Designing a minibinder against a Nitrospinota AIG2-like protein

The target was a gamma-glutamylcyclotransferase AIG2-like domain-containing protein from Nitrospinota. Its binding site combined strands and loops on one side with the beginning of a helix on the other. All structures and binding effects described here were computed, and none were measured.

Target sequence: MSEKISVFTYNELMNEDYFKEMGFDCIEKVTVTLSAQRLVFNRLPPEGTGAEGQGLPNIEPTPNNAGMMEGVLYEMKDDFLPKLDEFHGYPSECNRKLMELNRHDFNTVRGIVYFAQPNRIGEKLKPNKALMQLYKKTRKEMTMLYFARLMNTRTCD

Starting binder, 93 residues: GERIYEVTAIITFEDESMRDMVYEDFRNHYKPVIKAEIKGDSIHVTALVNAKQAKKMIALLEEAGKASKKGLEVVVRDADTGEIIDDLNAIRN

A model of the two together, with the target as the first chain:
């Protein structure tokens, strides 16, 4: 019997069509929040990839543990973990850990969260337009306020 | 039994479009919210929460207050006694 994992996504995988296109499948999907972290775009693309000035999504602790970010939590078979690791370049590009997440009913759940290794964080990076278009197509998974703020993100291209 | 708190808030906006977005989010997404009303430039929100959820609710209200740019008022009460909780660090299960 396969065991189950839950993974919190705040990158391209938030878009379920993209998630499936990349070969993933889920048992259940729900929008959640991650407290005391904020969405930033300071992850360096893997060496030899990406455009100049391009940053990939990452999480970052907030001052005084204030604030929150949104993402999609997928419940899925644990068989997918190696493929999730490959997608994120774990362990060289990203690390991962189990974190507490909040459903909109304010019940807590736990999920795996990927984040950039310290040596893969850059400065003054911005996402590209392709990523921002994918977030735009993902509007229904977000609250209106979070989506509006996210759409104000400046791009590197 | 766990302790239940009533969190009430008034969020006042300069921007009517921002008020409406925040109102819709509280109306549609956050189940502990039992009441959300637009009253002029403000939204009035009431939620019933346990101690852990109260911290989450306050954090959400603070995010909405940043969007308001004009003001956020929050009152937390013990839902059984009506006693106002002055020190938010005293919120316990």
């Amino acid at each position: 019997m396969s065991e189950k994992i839950s993974v919190f996504t705040y990158n391209e995988l938030m878009n379920e069509d993209y998630f499936k296109e990349m070969g993933f499948d889920c048992i259940e999907k729900v929008t959640v929040t991650l407290s005391a972290q904020r969405l930033v775009f300071n992850r360096l693309p893997p060496e030899g990839t990406g455009a100049e000035g391009q940053g990939l999504p990452n999480i970052e602790p907030t001052p005084n543990n204030a604030g929150m970010m949104e993402g999609v939590l997928y419940e899925m078979k644990d068989d997918f973990l190696p493929k999730l690791d490959e997608f994120h370049g774990y362990p060289s590009e990203c690390n991962r850990k189990l974190m507490e997440l909040n459903r909109h009913d304010f019940n807590t759940v736990r999920g795996i969260v990927y984040f950039a290794q310290p040596n893969r964080i850059g400065e003054k990076l911005k996402p590209n337009k392709a990523l921002m278009q994918l977030y735009k197509k993902t509007r229904k998974e977000m609250t209106m306020l979070y989506f509006a703020r996210l759409m104000n993100t400046r791009t590197c291209d | 039994g766990e302790r239940i708190y009533e969190v009430t808030a008034i969020i006042t906006f300069e921007d009517e479009s921002m008020r409406d977005m925040v109102y819709e989010d509280f109306r549609n997404h956050y189940k502990p919210v039992i009441k959300a009303e637009i009253k002029g430039d403000s939204i009035h929100v009431t939620a019933l929460v346990n101690a852990k959820q109260a911290k989450k609710m306050i954090a959400l209200l603070e995010e909405a207050g940043k969007a308001s740019k004009k003001g956020l008022e929050v009152v937390v009460r013990d839902a059984d006694t009506g006693e106002i909780i002055d020190d938010l660090n005293a919120i316990r299960n």

In the binder's first helix, M21 and E24 lay against target M144, while D25 hydrogen-bonded to the backbone of target M144 and L145. The following loop met target H104, D105 and F106. From the binder's second helix, Q53, K56, M57 and L60 surrounded target F106, and E63 formed a salt bridge with target R149. Each mutant was made from, and compared with, the best binder so far, called the reference.

Predicted binding strength for A59P seemed about level with the starting design. Alanine and proline both only grazed target M68 from the second helix. Proline usually strains a helix, but here it appeared to be tolerated, with some hydrogen bonds exchanged elsewhere. The reference stayed unchanged.

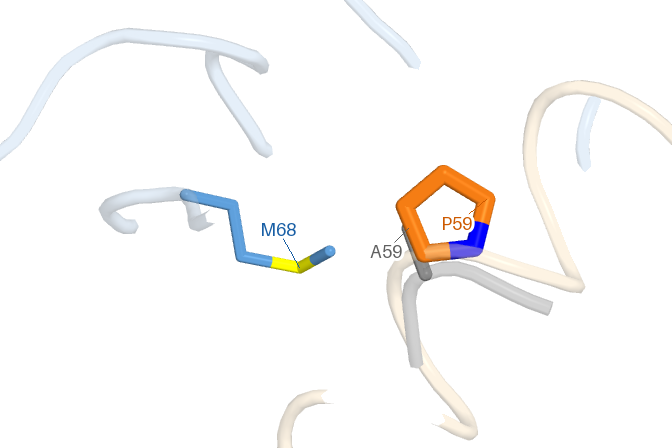
A59P beside target M68, with the old side chain in gray, the new one in orange and target residues in blue. The close-ups each come from a single predicted structure, whose polar contacts are dashed; the text goes by what most predictions agree on, which may be fewer bonds.

Incorporating I84P was predicted to boost affinity, and this mutant became the reference. Neither side chain at this loop position made steady contact with the target. Elsewhere, binder V33 and I34 settled against target F106, and V33 replaced K31 and P32 against target D105. Proline may have acted indirectly by stiffening its own loop.

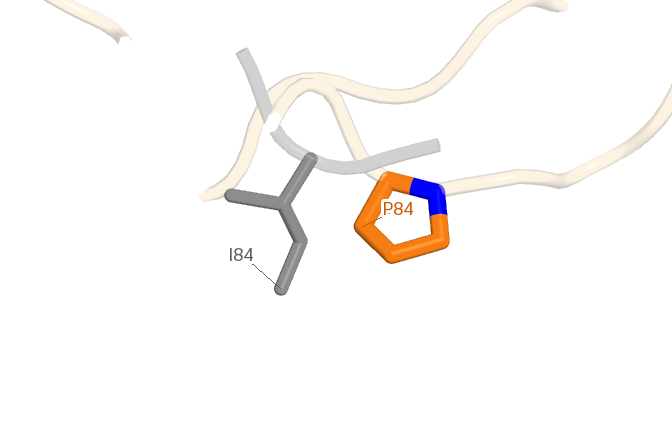
I84P, with no target residue close enough to be drawn.

For F26I/A59P/L60F, binding was expected to fall sharply. Position 26 stayed off the interface, position 59 remained marginal, and F60 met target M68 and F106 as leucine had. However, binder V33 and I34 lost their new contacts, and P32 returned to target D105 and F106. That loop shift may have been the cost.

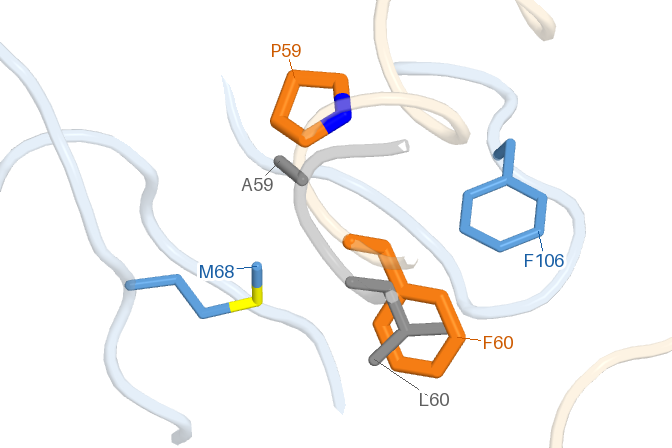
L60F and A59P with target M68 and F106.

The short version for D25Y/Y30L/A67Y was likely much worse binding. No reliable complex emerged, so only the old contacts offered clues. Binder Y30 had rested on target H104 and F106, and A67 on target L145. Aspartate suits the exposed backbone amides at the start of a helix, as at target M144 and L145, and a bulky Y25 probably could not take over that role.

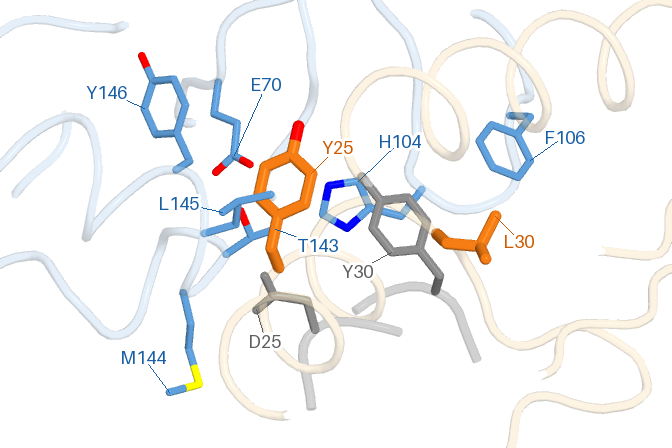
D25Y and Y30L laid onto the earlier design's pose, near target H104, F106 and T143 through Y146.

Modelled binding after D25E/M57L/A59T deteriorated greatly, and the binder could not be placed with confidence. Glutamate kept the charge of D25, but its extra carbon may have misaligned the bonds to the target backbone. Branched leucine might also have fitted target F106 less well than flexible M57.

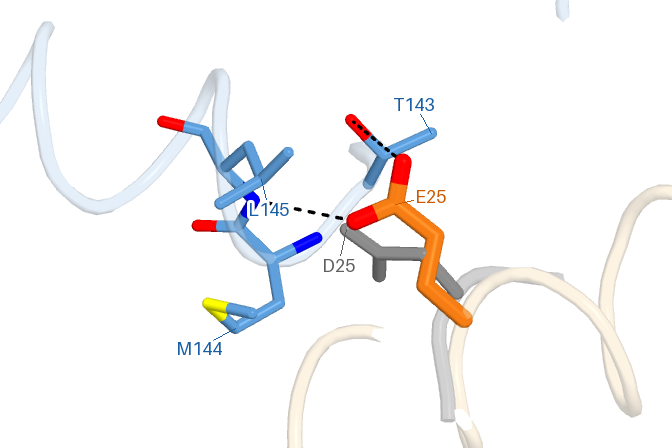
D25E with target T143, M144 and L145.

The E24F/K56E/A64L mutant was predicted to be a far weaker binder than the reference, with no dependable binding geometry. Binder E24 and A64 had been peripheral, whereas K56 had hydrogen-bonded to target N102, T108 and the F106 backbone. Replacing this donor with a negatively charged acceptor was a plausible cause, though it was not tested alone.

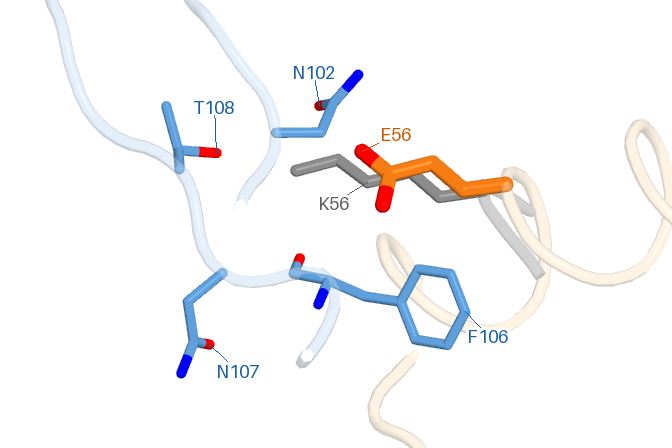
K56E laid onto the earlier design's pose, near target N102, F106, N107 and T108.

Computed binding strength for E24D/H29F/K56L seemed lower than for the reference. Binder D24 remained peripheral, and F29 added contact with target M142 but lost a backbone hydrogen bond to target H104. L56 still lay against target N102 and F106 but made none of lysine's hydrogen bonds, suggesting that nonpolar contact alone was a poor substitute there.

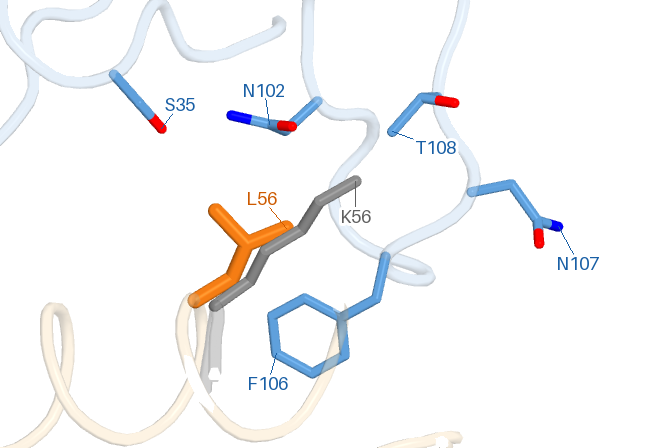
K56L with target S35, N102, F106, N107 and T108.

Incorporating N28K/V33I/K52Q/L88H was expected to raise affinity, and all four mutations were carried forward. Binder K28 reached target M144, and Q52 hydrogen-bonded to target T108, where neither predecessor had made steady contact. The slightly larger I33 stayed on target D105 and F106, while H88 lay off the interface. Binder Q53 also gained a bond to the target D105 backbone, so several changes could have contributed.

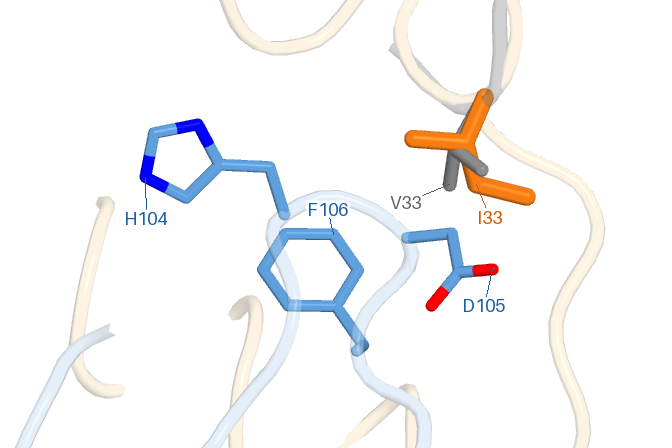
V33I with target H104, D105 and F106.

For E24S/L60P/E63N, the prediction was a steep fall in binding. The short S24 largely withdrew from target M144, and N63 reduced the salt bridge with target R149 to a hydrogen bond. P60 touched target M68 and F106, but proline lacks a backbone amide hydrogen and may have destabilized this part of the second helix.

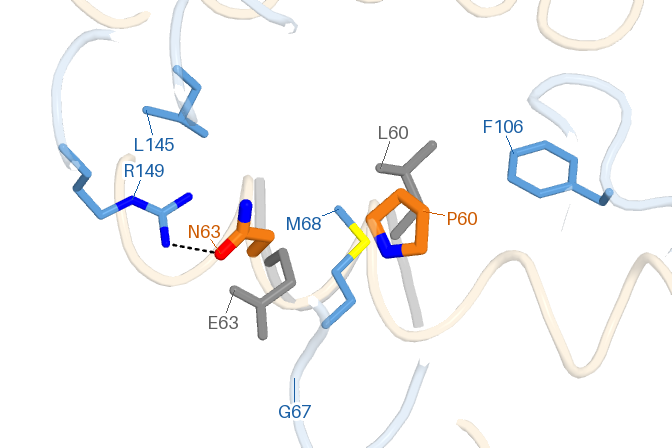
E63N and L60P with target G67, M68, F106, L145 and R149.

In short, M21D/I33V/Q52Y/E63T likely meant far worse binding. No trustworthy complex was obtained. The mutations put a charge where binder M21 had met nonpolar target M144, and removed the side chains that had bonded to target T108 and R149. Valine had already served at position 33, making it a less likely culprit.

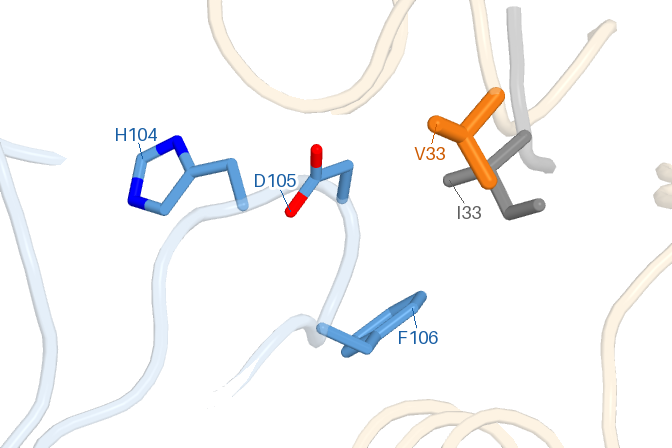
I33V with target H104, D105 and F106.

Predicted binding after L60F alone deteriorated severely. The ring kept leucine's contact with target F106 and added target M68. Yet binder K28 left target M144, and P32 displaced I33 from target D105 and F106. This echoed the loop shift in F26I/A59P/L60F, suggesting that a larger side chain could gain contact locally while disturbing its neighbors.

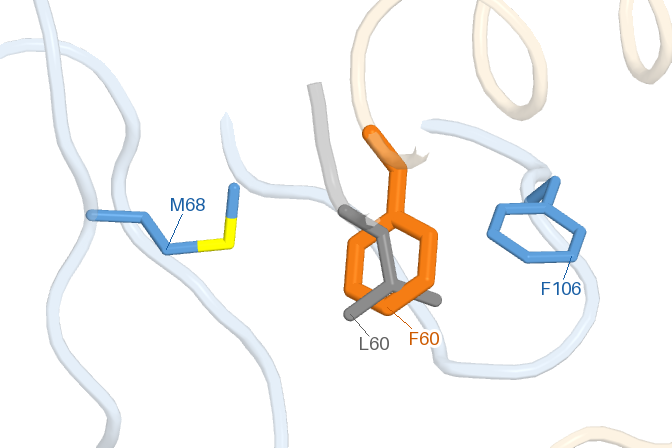
L60F with target M68 and F106.

The K56R/M57Q/A59N/E63A mutant was computed to be a much weaker binder, and its placement was uncertain. Arginine preserved the charge of K56 but changed its hydrogen-bonding geometry, glutamine made a partner of target F106 more polar, and alanine could not pair with target R149. Any of these might have undermined the second helix's hold.

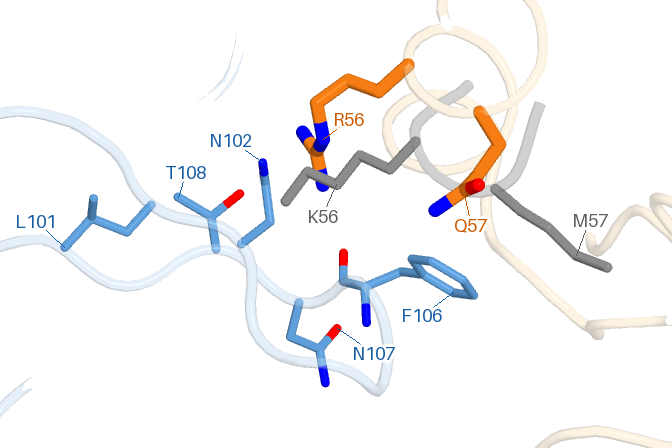
K56R and M57Q laid onto the earlier design's pose, near target N102, F106, N107 and T108.

Predicted binding strength for P32K/A59P/L60F seemed higher, and this mutant became the reference. K32 made no steady target contact, P59 skimmed target M68, and F60 again met target M68 and F106. This time binder I33 kept its contacts, while K56 traded its bond to target N102 for a salt bridge with target E100. Both unfavorable F60 mutants had retained P32, so replacing that proline may have let the loop accommodate the ring, although P32K was never isolated.

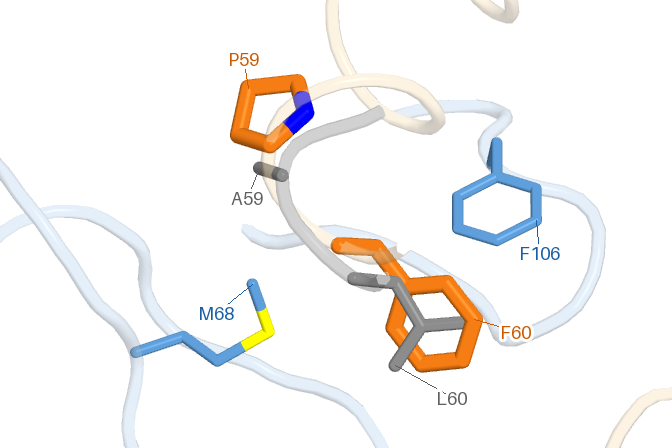
L60F and A59P beside target M68 and F106.

Incorporating F26I/H29F/A64L was predicted to increase affinity, and all three mutations were kept. I26 remained off the interface and L64 brushed target L145. F29 gave up histidine's hydrogen bonds but spread across target E141 and M142 as well as H104 and T143, and binder K28 bonded to the target K140 backbone. The earlier setback involving H29F may therefore have come from its companion mutations.

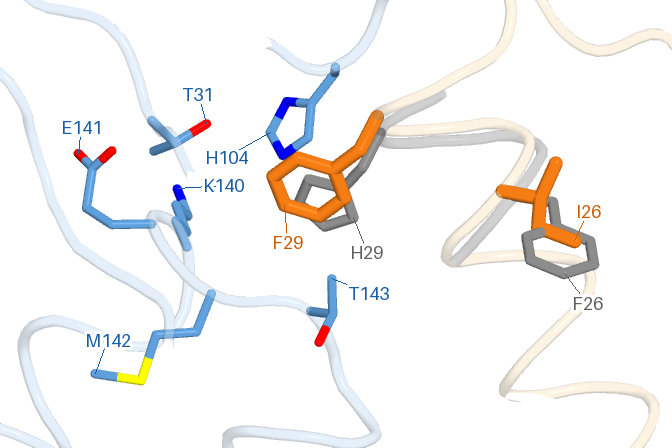
H29F and F26I with target H104 and K140 through T143.

For M21W/F29Y/Q53M/M57I, binding was expected to drop substantially. W21 added target A148 and I57 stayed on target F106. However, Y29 lost target E141 while bonding to the target M142 backbone, and M53 lost both the bond to the target D105 backbone and contact with target N107. The salt bridge from K56 to target E100 also vanished. New hydrogen bonds elsewhere apparently did not compensate.

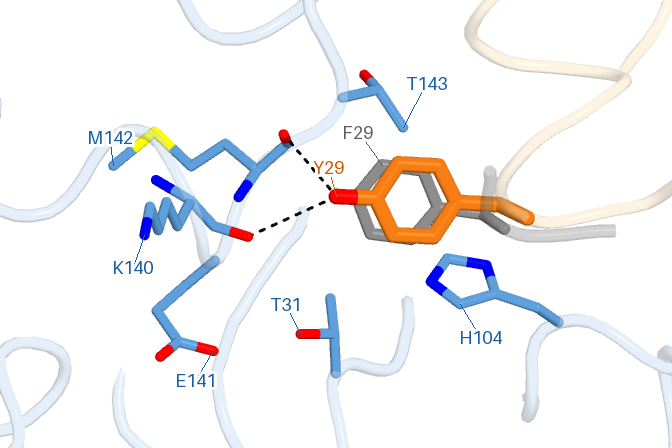
F29Y with target H104 and K140 through T143.

The short version for V22T/D25T/L64A was likely much poorer binding. Positions 22 and 64 lost their faint contact with target L145. T25 still touched target T143 but no longer bonded to the backbone of target M144 and L145, supporting the idea that this helix end favored aspartate's carboxylate.

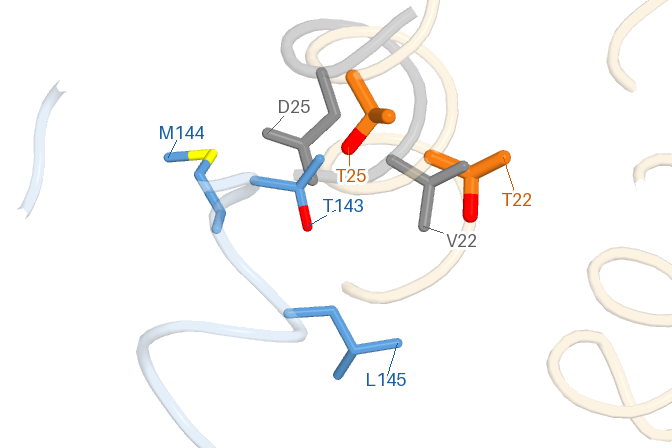
D25T and V22T with target T143, M144 and L145.

Modelled binding after D25Y/Q53N/M57W worsened greatly, leaving no credible arrangement of the complex. The aspartate was again missing. In addition, asparagine may have been too short to reach the target D105 backbone, and tryptophan too large to sit beside target F106.

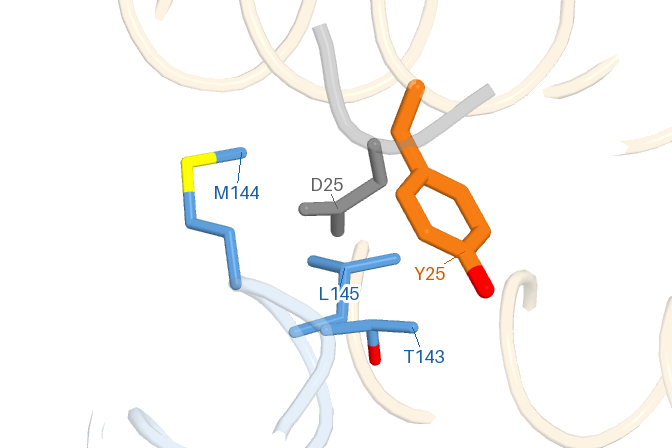
D25Y with target T143, M144 and L145.

The Q52P/P59G/F60I mutant was predicted to be a far weaker binder than the reference. I60 retained target M68 and F106, and positions 52 and 59 lost only glancing contacts. A new proline and a flexible glycine may have unsettled the second helix, consistent with the loss of its bonds to target E100 and G67.

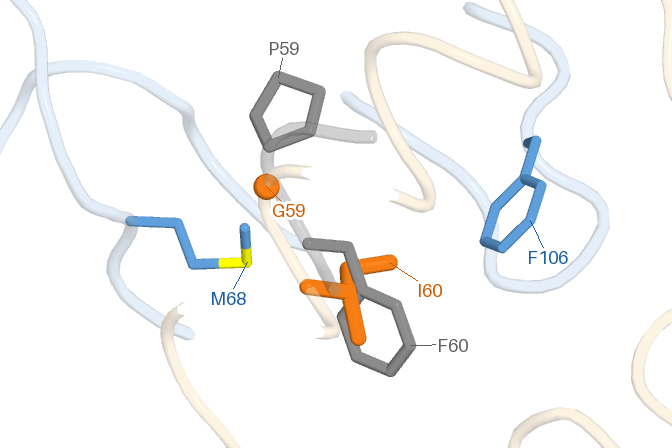
F60I and P59G with target M68 and F106.

The best design overall was the reference established by F26I/H29F/A64L, which was predicted to bind far better than the start. In total it carried F26I/N28K/H29F/P32K/V33I/K52Q/A59P/L60F/A64L/I84P/L88H.

Final sequence: GERIYEVTAIITFEDESMRDMVYEDIRKFYKKIIKAEIKGDSIHVTALVNAQQAKKMIPFLEELGKASKKGLEVVVRDADTGEPIDDHNAIRN

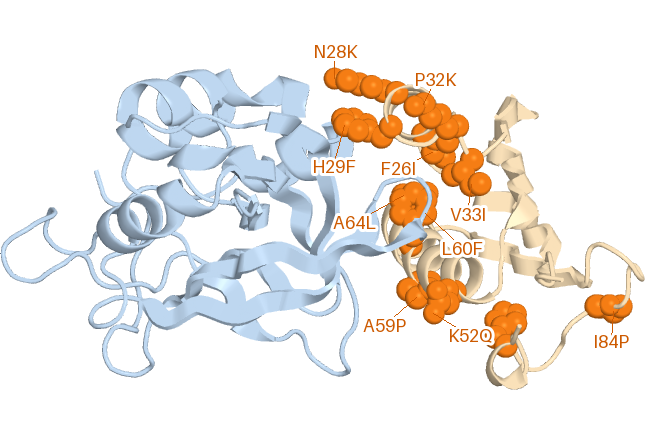
The final complex, with the target in pale blue, the binder in pale orange and side chains that differ from the start as orange spheres.

The predictions favored a binder that held two neighboring patches. At the target helix, they favored aspartate at binder position 25 for the M144 and L145 backbone, flanked by nonpolar M21 on target M144 and aromatic F29 across target H104 and E141 through T143. Around target F106, they favored a largely hydrophobic cradle of binder Y30, I33, I34, M57 and F60. Polar partners lined its rim: Q53 for the target D105 backbone, K56 for target E100, and E63 for the target G67 backbone.

The predictions disfavored every mutant that replaced binder D25, K56, M57 or E63, even conservatively, although those mutations always came with others. They also argued against adding bulk without regard to the neighboring loop, since F60 was favored only when P32 had been replaced and I33 stayed on target D105 and F106.